The target is a MurR/RpiR family transcriptional regulator from Alteromonadales, possibly just one domain of it.

Target sequence: MSLFIKIKALRASLSNSESKLADYTLNNPELIRNQSSIELASAANVSQSSVVKFAQKLGYKGFPEFKFAVVDALNQQSKQETKSTHGIHSSR

Starting nanobody, numbered sequentially along the chain: QVQLQESGGGLVQAGGSLRLSCATSTHLSSLDAVAWFRQAPGKEREFVAVLNLKDGSTDYANSVKNRFTISRDNAKNTVYLQMNSLKPEDTAVYYCAAFNLSRGYLSGEDNVNWGQGTQVTVSS

Predicted starting complex, target first:
């Protein structure tokens, strides 16, 4: 399941800190693959506790599950592009 | 613009079951996903469940795992939320939302369409 769908759906109801994390995650998902929760918090200019609370609002127990969900969403996106060669993904 | 209509809400005793319906004005195959959210009075809107309409995968909030099931009926252009073992804390207005992400997840213009919501009340 794509984590990005959850983030987009929740966007209008997010706090200021959660909005910063949502924006960072949507724009930099590949970077999160190699970040700790402290590094993510710093990069998004929020507290580490905000990272944990954001993950929990998305339905994860904490940062490790959130990070796995980011990696899984990136891998699923890659699999869909590989299997599907028709025009949905062929933007110029 | 996709239109959504929720139905199936109501009053039920704790331990009971309800099935919510989210009827869409378009074929489900034209959508990327449908999700359910809920909002209790004085609380923030929270994620409940999502169905990826392209690959059939699902995900659930931890608070509803193993009690709620999201499913689809393509012939009726409808997505369902089966809610079992209901608890008073499940009391909320339930919303469905439809997503079209045709240009990818980073599009500046999100095509998210919301229904009006249906009330679910679980009495103890």
């Amino acid at each position: 399941m794509s984590l990005f769908i959850k983030i987009k759906a929740l966007r209008a109801s997010l706090s200021n800190s959660e909005s910063k994390l949502a924006d960072y995650t949507l724009n930099n998902p590949e970077l999160i693959r190699n970040q700790s929760s402290i590094e993510l918090a710093s990069a998004a200019n929020v507290s580490q506790s905000s990272v944990v609370k954001f993950a929990q609002k998305l339905g994860y127990k904490g940062f490790p599950e959130f990070k796995f969900a980011v990696v899984d969403a990136l891998n699923q996106q890659s699999k869909q592009e590989t299997k599907s060669t028709h025009g949905i993904h062929s933007s110029r | 613009q996709v239109q959504l209509q929720e139905s199936g809400g109501g009053l039920v005793q704790a331990g009971g079951s309800l099935r919510l319906s989210c009827a869409t004005s378009t074929h489900l195959s034209s959508l990327d996903a449908v999700a359910w959210f809920r909002q209790a009075p004085g609380k923030e809107r929270e994620f409940v469940a999502v169905l990826n309409l392209k690959d059939g995968s699902t995900d659930y909030a931890n608070s509803v795992k193993n009690r709620f099931t999201i499913s689809r009926d393509n012939a009726k252009n409808t997505v369902y939320l089966q809610m079992n073992s209901l608890k008073p804390e499940d009391t909320a207005v339930y919303y469905c939302a439809a997503f079209n992400l045709s240009r990818g997840y980073l599009s500046g213009e999100d095509n998210v369409n919301w229904g009006q919501g249906t009330q679910v009340t679980v009495s103890s």

All structures and binding effects here are computed predictions, and none comes from an experiment.

## Candidate 1

What is the verdict on p.Val50Ser, p.Thr58Val and p.Asp59Lys in CDR2? Strongly detrimental, the prediction says, with no reliable pose. In the starting design, the first baseline, Val50 and Asp59 rest against the target's Met1, and Asp59 forms a salt bridge with its Lys6. Serine offers less hydrophobic surface and lysine may repel Lys6, but the three effects cannot be separated.

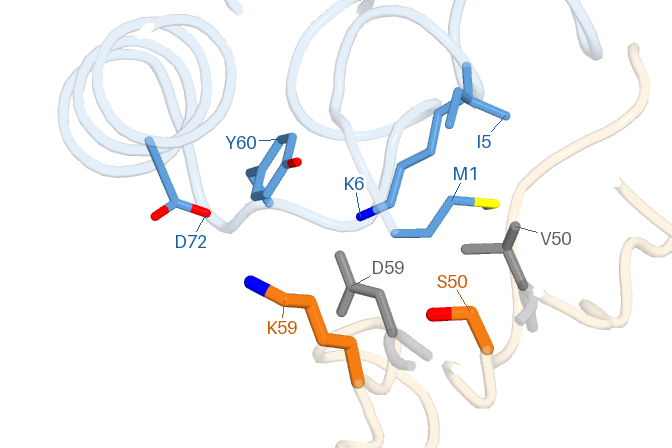
Positions of p.Asp59Lys and p.Val50Ser near target Met1, Ile5 and Lys6, with old side chains gray, new ones orange and target residues blue. Throughout, dashed lines are the polar contacts of just the one model drawn; a bond that most other predictions lack is treated as absent in the text.

## Candidate 2

How would p.Thr58Leu in CDR2, with p.Ser102Met and p.Tyr105Ile in CDR3, change engagement with the target? Predicted engagement weakens, and the binder's placement becomes uncertain. In the baseline, Thr58 only grazes target Met1, Tyr105 brushes target Lys8 and Leu26, and Ser102 has no lasting partner. Such light contacts do not explain the decline.

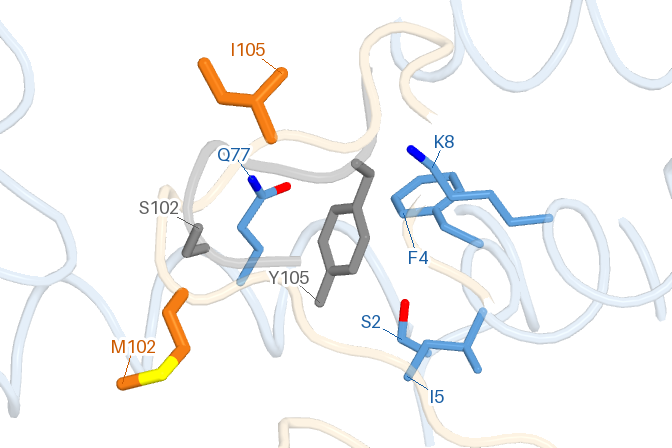
Substitutions p.Tyr105Ile and p.Ser102Met, overlaid on the earlier pose near target Phe4, Ile5 and Lys8.

## Candidate 3

Is p.Thr58Pro alone expected to bind worse than the baseline? No, they are comparable. The faint contact with target Met1 disappears and the pose shifts, bringing the binder's Arg45, Leu101 and Leu106 against target Leu10, Met1 and Phe4, respectively. The threonine seems dispensable, but the new packing brings no net gain, so the baseline stays.

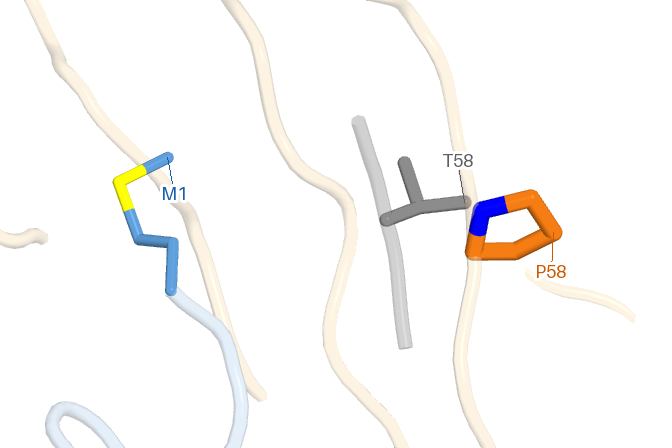
Substitution p.Thr58Pro beside target Met1.

## Candidate 4

What is the verdict on p.Asn52Asp in CDR2, with p.Gly104Ala and p.Val112Trp in CDR3? Highly beneficial for predicted binding, and this becomes the baseline.

Asn52 lay against target Met1. Asp52 keeps that contact, adds Ile5 and hydrogen-bonds to the backbone of Ser2. A carboxylate plausibly suits this spot because backbone NH groups near the start of a helix often lack partners. Where Val112 had no steady contact, the larger Trp112 covers target Lys8 and Ala9 and hydrogen-bonds to the Lys8 backbone. Ala104 loses glycine's slight contact with that lysine.

The pose also shifts: the binder's framework Phe47 moves from target Lys6 to Ala9 and Leu10, and its Asp55 bonds to the Met1 backbone. Asp52 and Trp112 both look useful, though neither is tested alone.

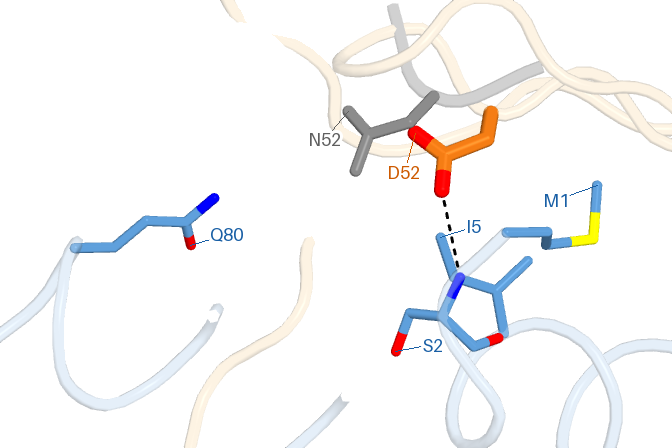
Substitution p.Asn52Asp with target Met1, Ser2 and Ile5.

## Candidate 5

How would p.Arg103Tyr in CDR3 affect engagement? It is predicted to stay about level. The binder's Arg103 sits near another positive charge, target Arg92, while tyrosine finds no regular partner. Removing the possible repulsion does not help, which suggests it costs little.

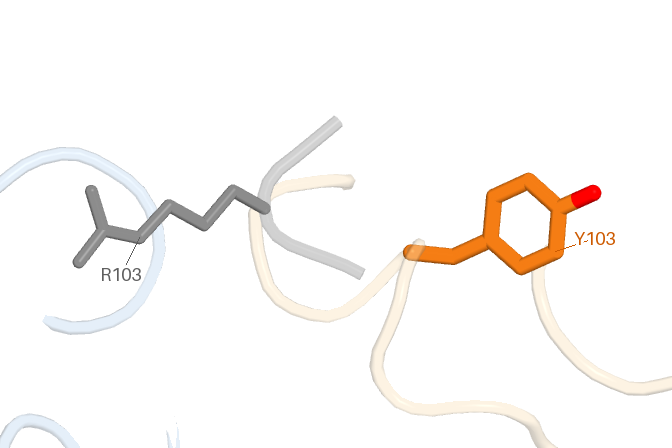
Substitution p.Arg103Tyr, with the old binder overlaid on the new pose and no target residue close enough to draw.

## Candidate 6

Does p.Ser107Tyr in CDR3 bind worse than the baseline in the model? No, the two are similar. Serine skims target Asn27, and tyrosine skims both Leu26 and Asn27. An aromatic ring probably needs closer packing than this to contribute, and it is not kept.

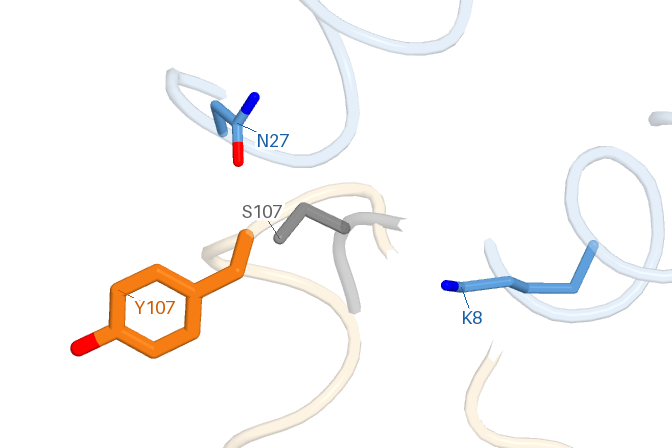
Substitution p.Ser107Tyr near target Lys8 and Asn27.

## Candidate 7

What is the verdict on p.Asp52Thr, p.Leu101Val and p.Tyr105Phe? Severely detrimental in the prediction, which settles on no dependable pose. The substitutions remove the carboxylate by target Ser2, shorten the CDR3 leucine lying on target Ile5, and strip the hydroxyl from Tyr105. That tyrosine's hydrogen bond with target Lys8 involves backbone, so it need not depend on the hydroxyl. The first two changes are likelier causes, though unproven.

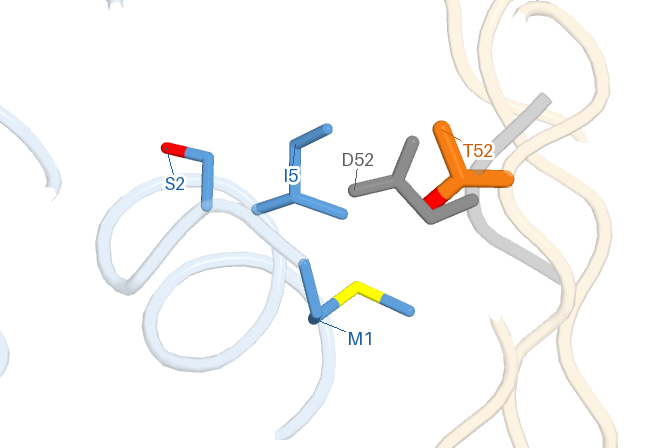
Position of p.Asp52Thr by target Met1, Ser2 and Ile5.

## Candidate 8

How would p.Ala33Phe in CDR1, with p.Arg103Asn and p.Ser107His in CDR3, alter engagement? Modelled engagement falls sharply, and no convincing complex emerges. The binder's small Ala33 already touches target Ile5, so a phenyl ring may not fit. Positions 103 and 107 have each tolerated a replacement, which points toward crowding at 33 without establishing it.

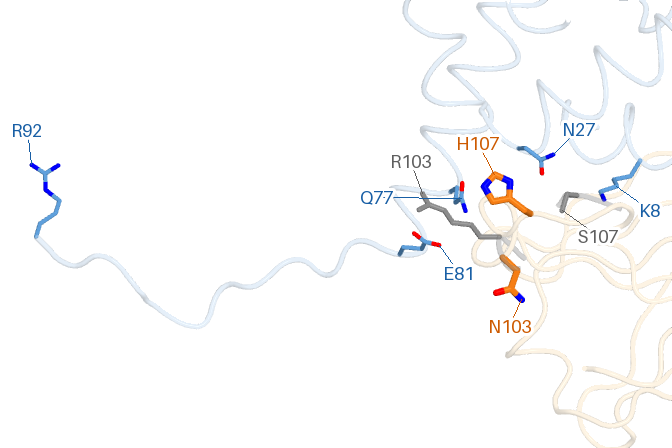
Positions of p.Arg103Asn and p.Ser107His, with target Lys8, Asn27, Glu81 and Arg92.

## Candidate 9

Is p.Ser57Gly in CDR2 a worse binder than the baseline? No, their predicted binding is comparable. Ser57 lies against target Met1 and hydrogen-bonds to its backbone. Glycine hardly reaches it, and the binder's Asp59 also loses touch with Met1. These contacts appear expendable, but removing them gains nothing, so serine stays.

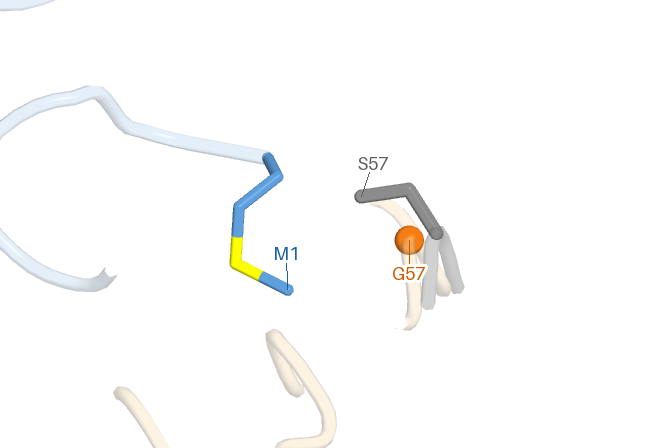
Substitution p.Ser57Gly next to target Met1.

## Candidate 10

What is the verdict on p.Arg103Gln? Neutral, by prediction. Glutamine removes the like-charge pairing with target Arg92 and makes no stable contact itself. Nearby, the binder's Ser107 gains a hydrogen bond to target Asn27, while its Tyr105 loses the backbone bond with target Lys8. Again, the charge at 103 seems to matter little.

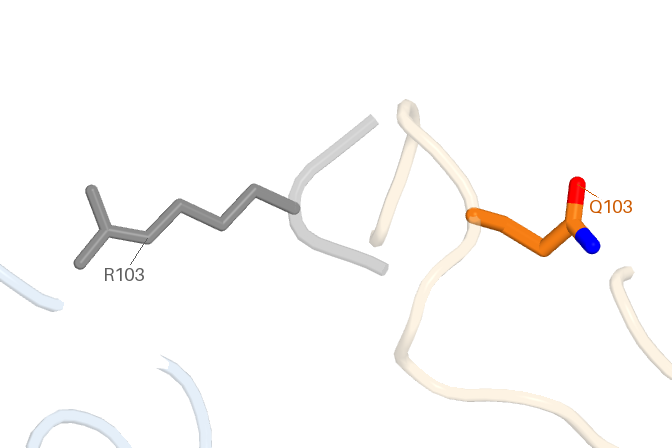
Substitution p.Arg103Gln, with the old binder superposed on the new pose and no target residue within drawing range.

## Candidate 11

How would p.Ser57Phe, p.Arg103Val and p.Ser107Gly change engagement? It is expected to weaken greatly, and the pose is unresolved. Phenylalanine puts a large ring where serine met the target's Met1 backbone. Since glycine is tolerated there, excess bulk is a better explanation than the lost hydrogen bond. Valine and glycine could also change how CDR3 folds, although the residues they replace hardly engage the target.

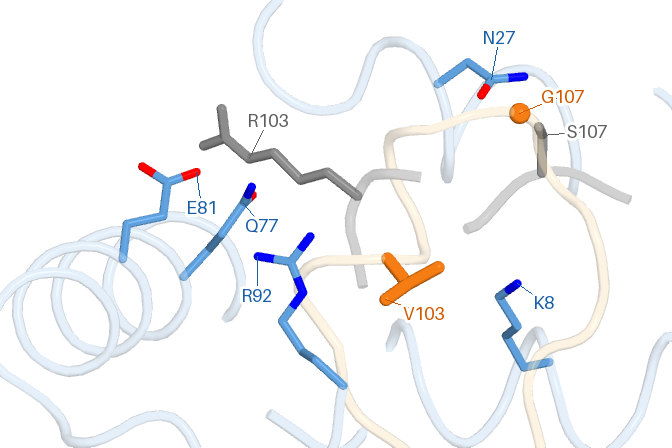
Positions of p.Arg103Val and p.Ser107Gly, with target Lys8, Asn27, Gln77 and Arg92.

## Candidate 12

Is p.Asp59Phe predicted to bind worse than the baseline? No, it is better, and it becomes the new baseline. By this stage Asp59 packs only against target Met1, without its original salt bridge. Phenylalanine reaches target Met1, Lys6, Leu10 and Leu58. Elsewhere, the binder's Tyr105 gains target Phe4 and its Asp52 lets go of Ile5.

This single substitution isolates the benefit. The likely reason is that methionine, two leucines and the hydrocarbon stem of a lysine form a greasy patch, which a ring covers better than a short, charged side chain.

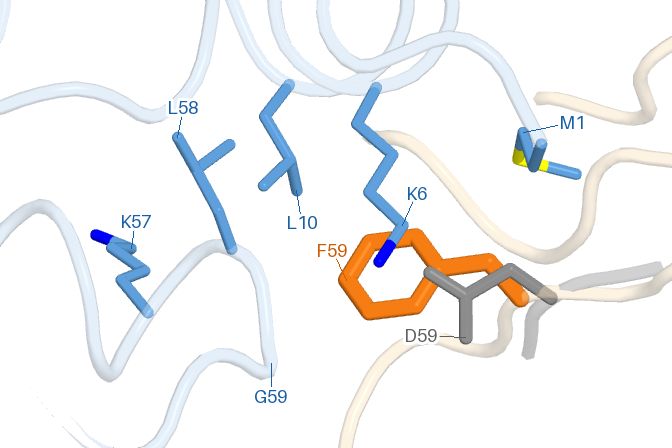
Substitution p.Asp59Phe among target Met1, Lys6, Leu10 and Leu58.

## Candidate 13

What is the verdict on p.Leu51Ile, p.Phe59Met and p.Tyr105Phe? The computed effect is neutral, so the baseline holds. Binder position 51 grazes target Met1 either way. Met59 retains target Met1, Lys6 and Leu10 but misses Leu58, while Phe105 gives up target Phe4 and Leu26 and only brushes Lys8.

The binder's Asp32 gains a hydrogen bond to target Gln80, Asp52 regains Ile5, and Val50 picks up Ala9 as Phe37 loses it. In this combination, a flexible hydrophobic residue seems able to stand in for the ring at 59.

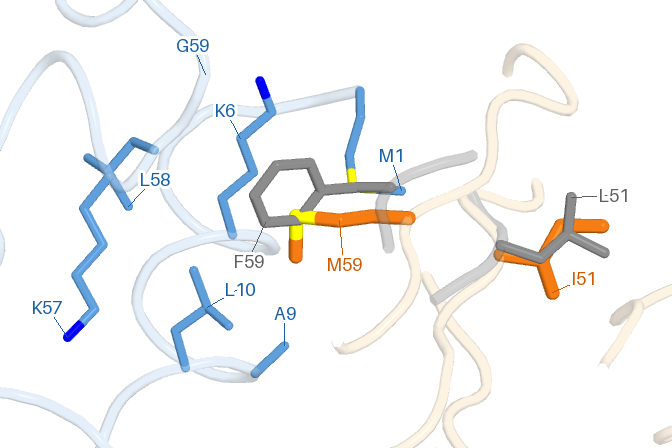
Substitutions p.Phe59Met and p.Leu51Ile, with target Met1, Lys6, Leu10 and Leu58.

## Candidate 14

How would p.Thr58Ile, p.Leu106Ser and p.Trp112Ala affect engagement? They weaken it in the model. Ile58 grazes target Met1 as threonine did, Ser106 loses a faint contact with target Gln77, and Ala112 abandons tryptophan's packing on target Lys8 and Ala9.

The pose shifts, costing the binder its Asp52 bond to target Ser2 and its Phe99 contact with Ile5. New contacts from binder Phe47, Val50 and Leu101, to target Ser13, Ala9 and Lys8 respectively, do not compensate. Losing the tryptophan is the most plausible cause, though it is not isolated.

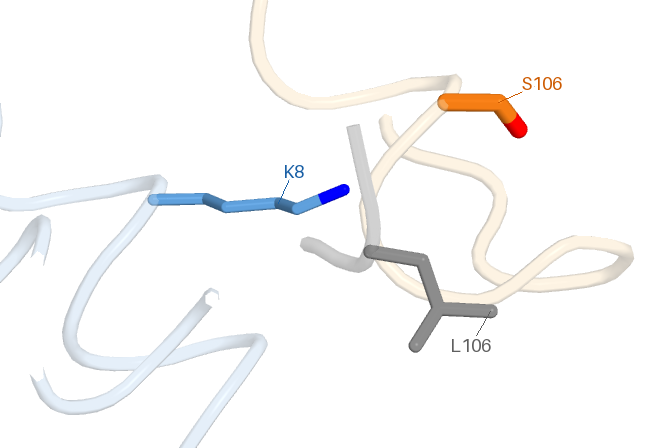
Substitution p.Leu106Ser near target Lys8, with the old binder overlaid on the new pose.

## Candidate 15

Is the variant with p.Val50Tyr and p.Thr58Leu expected to bind worse than the baseline? Yes, far worse, and it cannot be placed with confidence. The binder's Val50 sits against target Met1, where tyrosine may be too large. However, Leu58 also appears in candidate 2, another setback, so it may share responsibility.

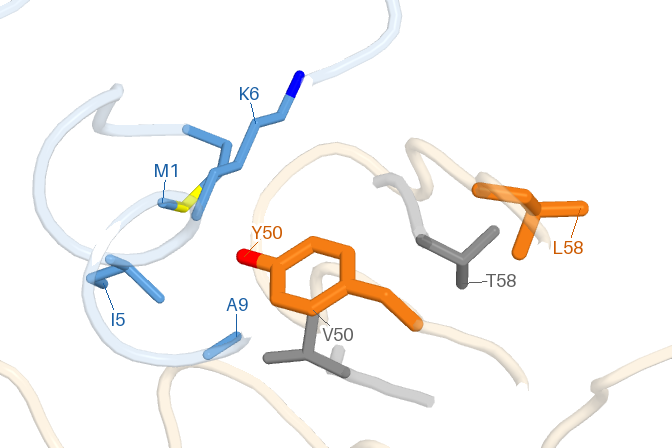
Positions of p.Val50Tyr and p.Thr58Leu by target Met1, Ile5, Lys6 and Ala9.

## Candidate 16

What is the verdict on p.Asp52Asn and p.Phe59Asp, which restore two starting residues? Heavily detrimental to predicted binding. Asn52 still touches target Met1 but loses the Ser2 backbone bond. Asp59 trades the whole hydrophobic patch for a salt bridge with target Lys6. The binder's Asp55 also loses its bond to target Met1, while Asn111 gains one to Lys8. The new polar contacts apparently cannot replace the lost packing and backbone bonds.

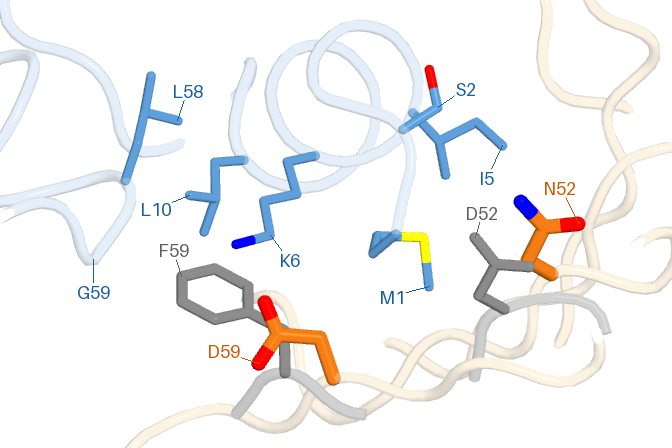
Substitutions p.Phe59Asp and p.Asp52Asn, with target Met1, Ser2, Lys6, Leu10 and Leu58.

## Candidate 17

How would p.Tyr105His change engagement? The prediction leaves it essentially unchanged. Tyrosine lies against target Phe4 and Leu26, whereas histidine makes a backbone hydrogen bond with target Lys8. Either the exchange is even or neither interaction contributes much, and tyrosine stays.

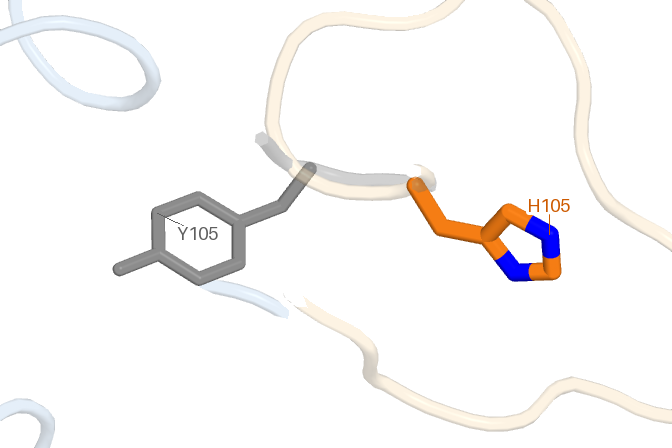
Substitution p.Tyr105His, with the old binder superposed on the new pose and no target residue near enough to show.

## Candidate 18

Does the variant with p.Asp52Glu and p.Phe99Leu bind worse than the baseline? No, it is predicted to bind better and takes over as baseline. Glu52 keeps target Met1 and the Ser2 backbone bond, and it also reaches Ile5. In CDR3, Leu99 keeps target Lys8 but gives up phenylalanine's contact with Ile5. The binder's Asp55 loses its bond to Met1.

Glutamate's extra methylene may let it pack on the helix while its carboxylate stays anchored. The smaller leucine may also fit better, and the credit cannot be divided.

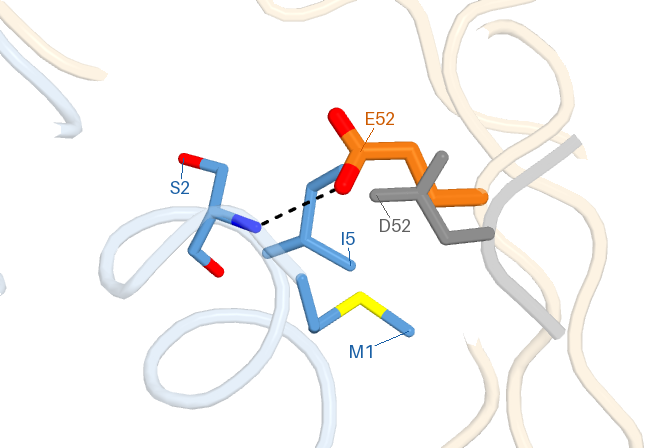
Substitution p.Asp52Glu with target Met1, Ser2 and Ile5.

## Candidate 19

What is the verdict on p.Tyr105Glu? Neutral in the model, so it is not adopted. Packing on target Phe4 gives way to a backbone hydrogen bond with target Lys8. The binder's Arg103 gains a salt bridge with target Glu30 and a backbone bond with Glu81, and its Asn111 bonds to Lys8. Once more, extra polar contacts from CDR3 bring no clear advantage.

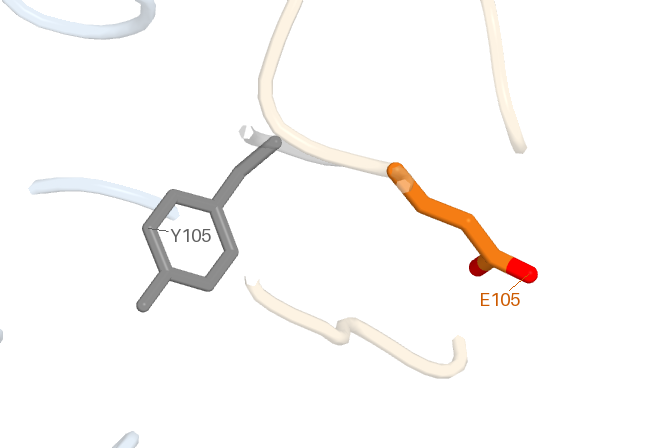
Substitution p.Tyr105Glu, with the old binder overlaid on the new pose and no target residue close enough to appear.

## What the predictions favor

The best design is candidate 18, which carries p.Asn52Glu, p.Asp59Phe, p.Phe99Leu, p.Gly104Ala and p.Val112Trp. It has a confidently modelled interface and is predicted to bind far better than the start.

Its sequence: QVQLQESGGGLVQAGGSLRLSCATSTHLSSLDAVAWFRQAPGKEREFVAVLELKDGSTFYANSVKNRFTISRDNAKNTVYLQMNSLKPEDTAVYYCAALNLSRAYLSGEDNWNWGQGTQVTVSS

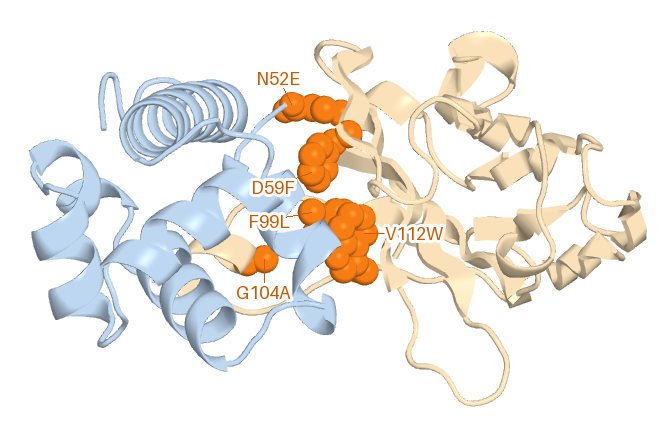
The whole final complex, with the target pale blue, the binder pale orange and side chains that differ from the start as orange spheres.

The predictions favor a binder that covers the target's N-terminus and first helix, from Met1 to Leu10, with mostly hydrophobic side chains. The clearest preference is at binder position 59, for phenylalanine, or perhaps methionine, against the patch formed by target Met1, Lys6, Leu10 and Leu58. Evidence from combined substitutions supports an acidic residue at 52, bonded to the target's Ser2 backbone, and tryptophan at 112, over target Lys8 and Ala9.

Around these, the binder's framework Phe37 and Phe47 cover target Ala9, with Phe47 also reaching Leu10. Its Leu99 meets target Lys8, and its Leu101 meets Phe4 and Ile5. Compact residues look safest at binder positions 33, 50 and 57, close against target Ile5 or Met1.

The predictions argue against charge at 59 and, less certainly, against aromatic bulk at those three compact positions, leucine at 58, or trimming 101 and 112. Single substitutions at 103, 105 and 107 make little predicted difference, even when they add hydrogen bonds or a salt bridge.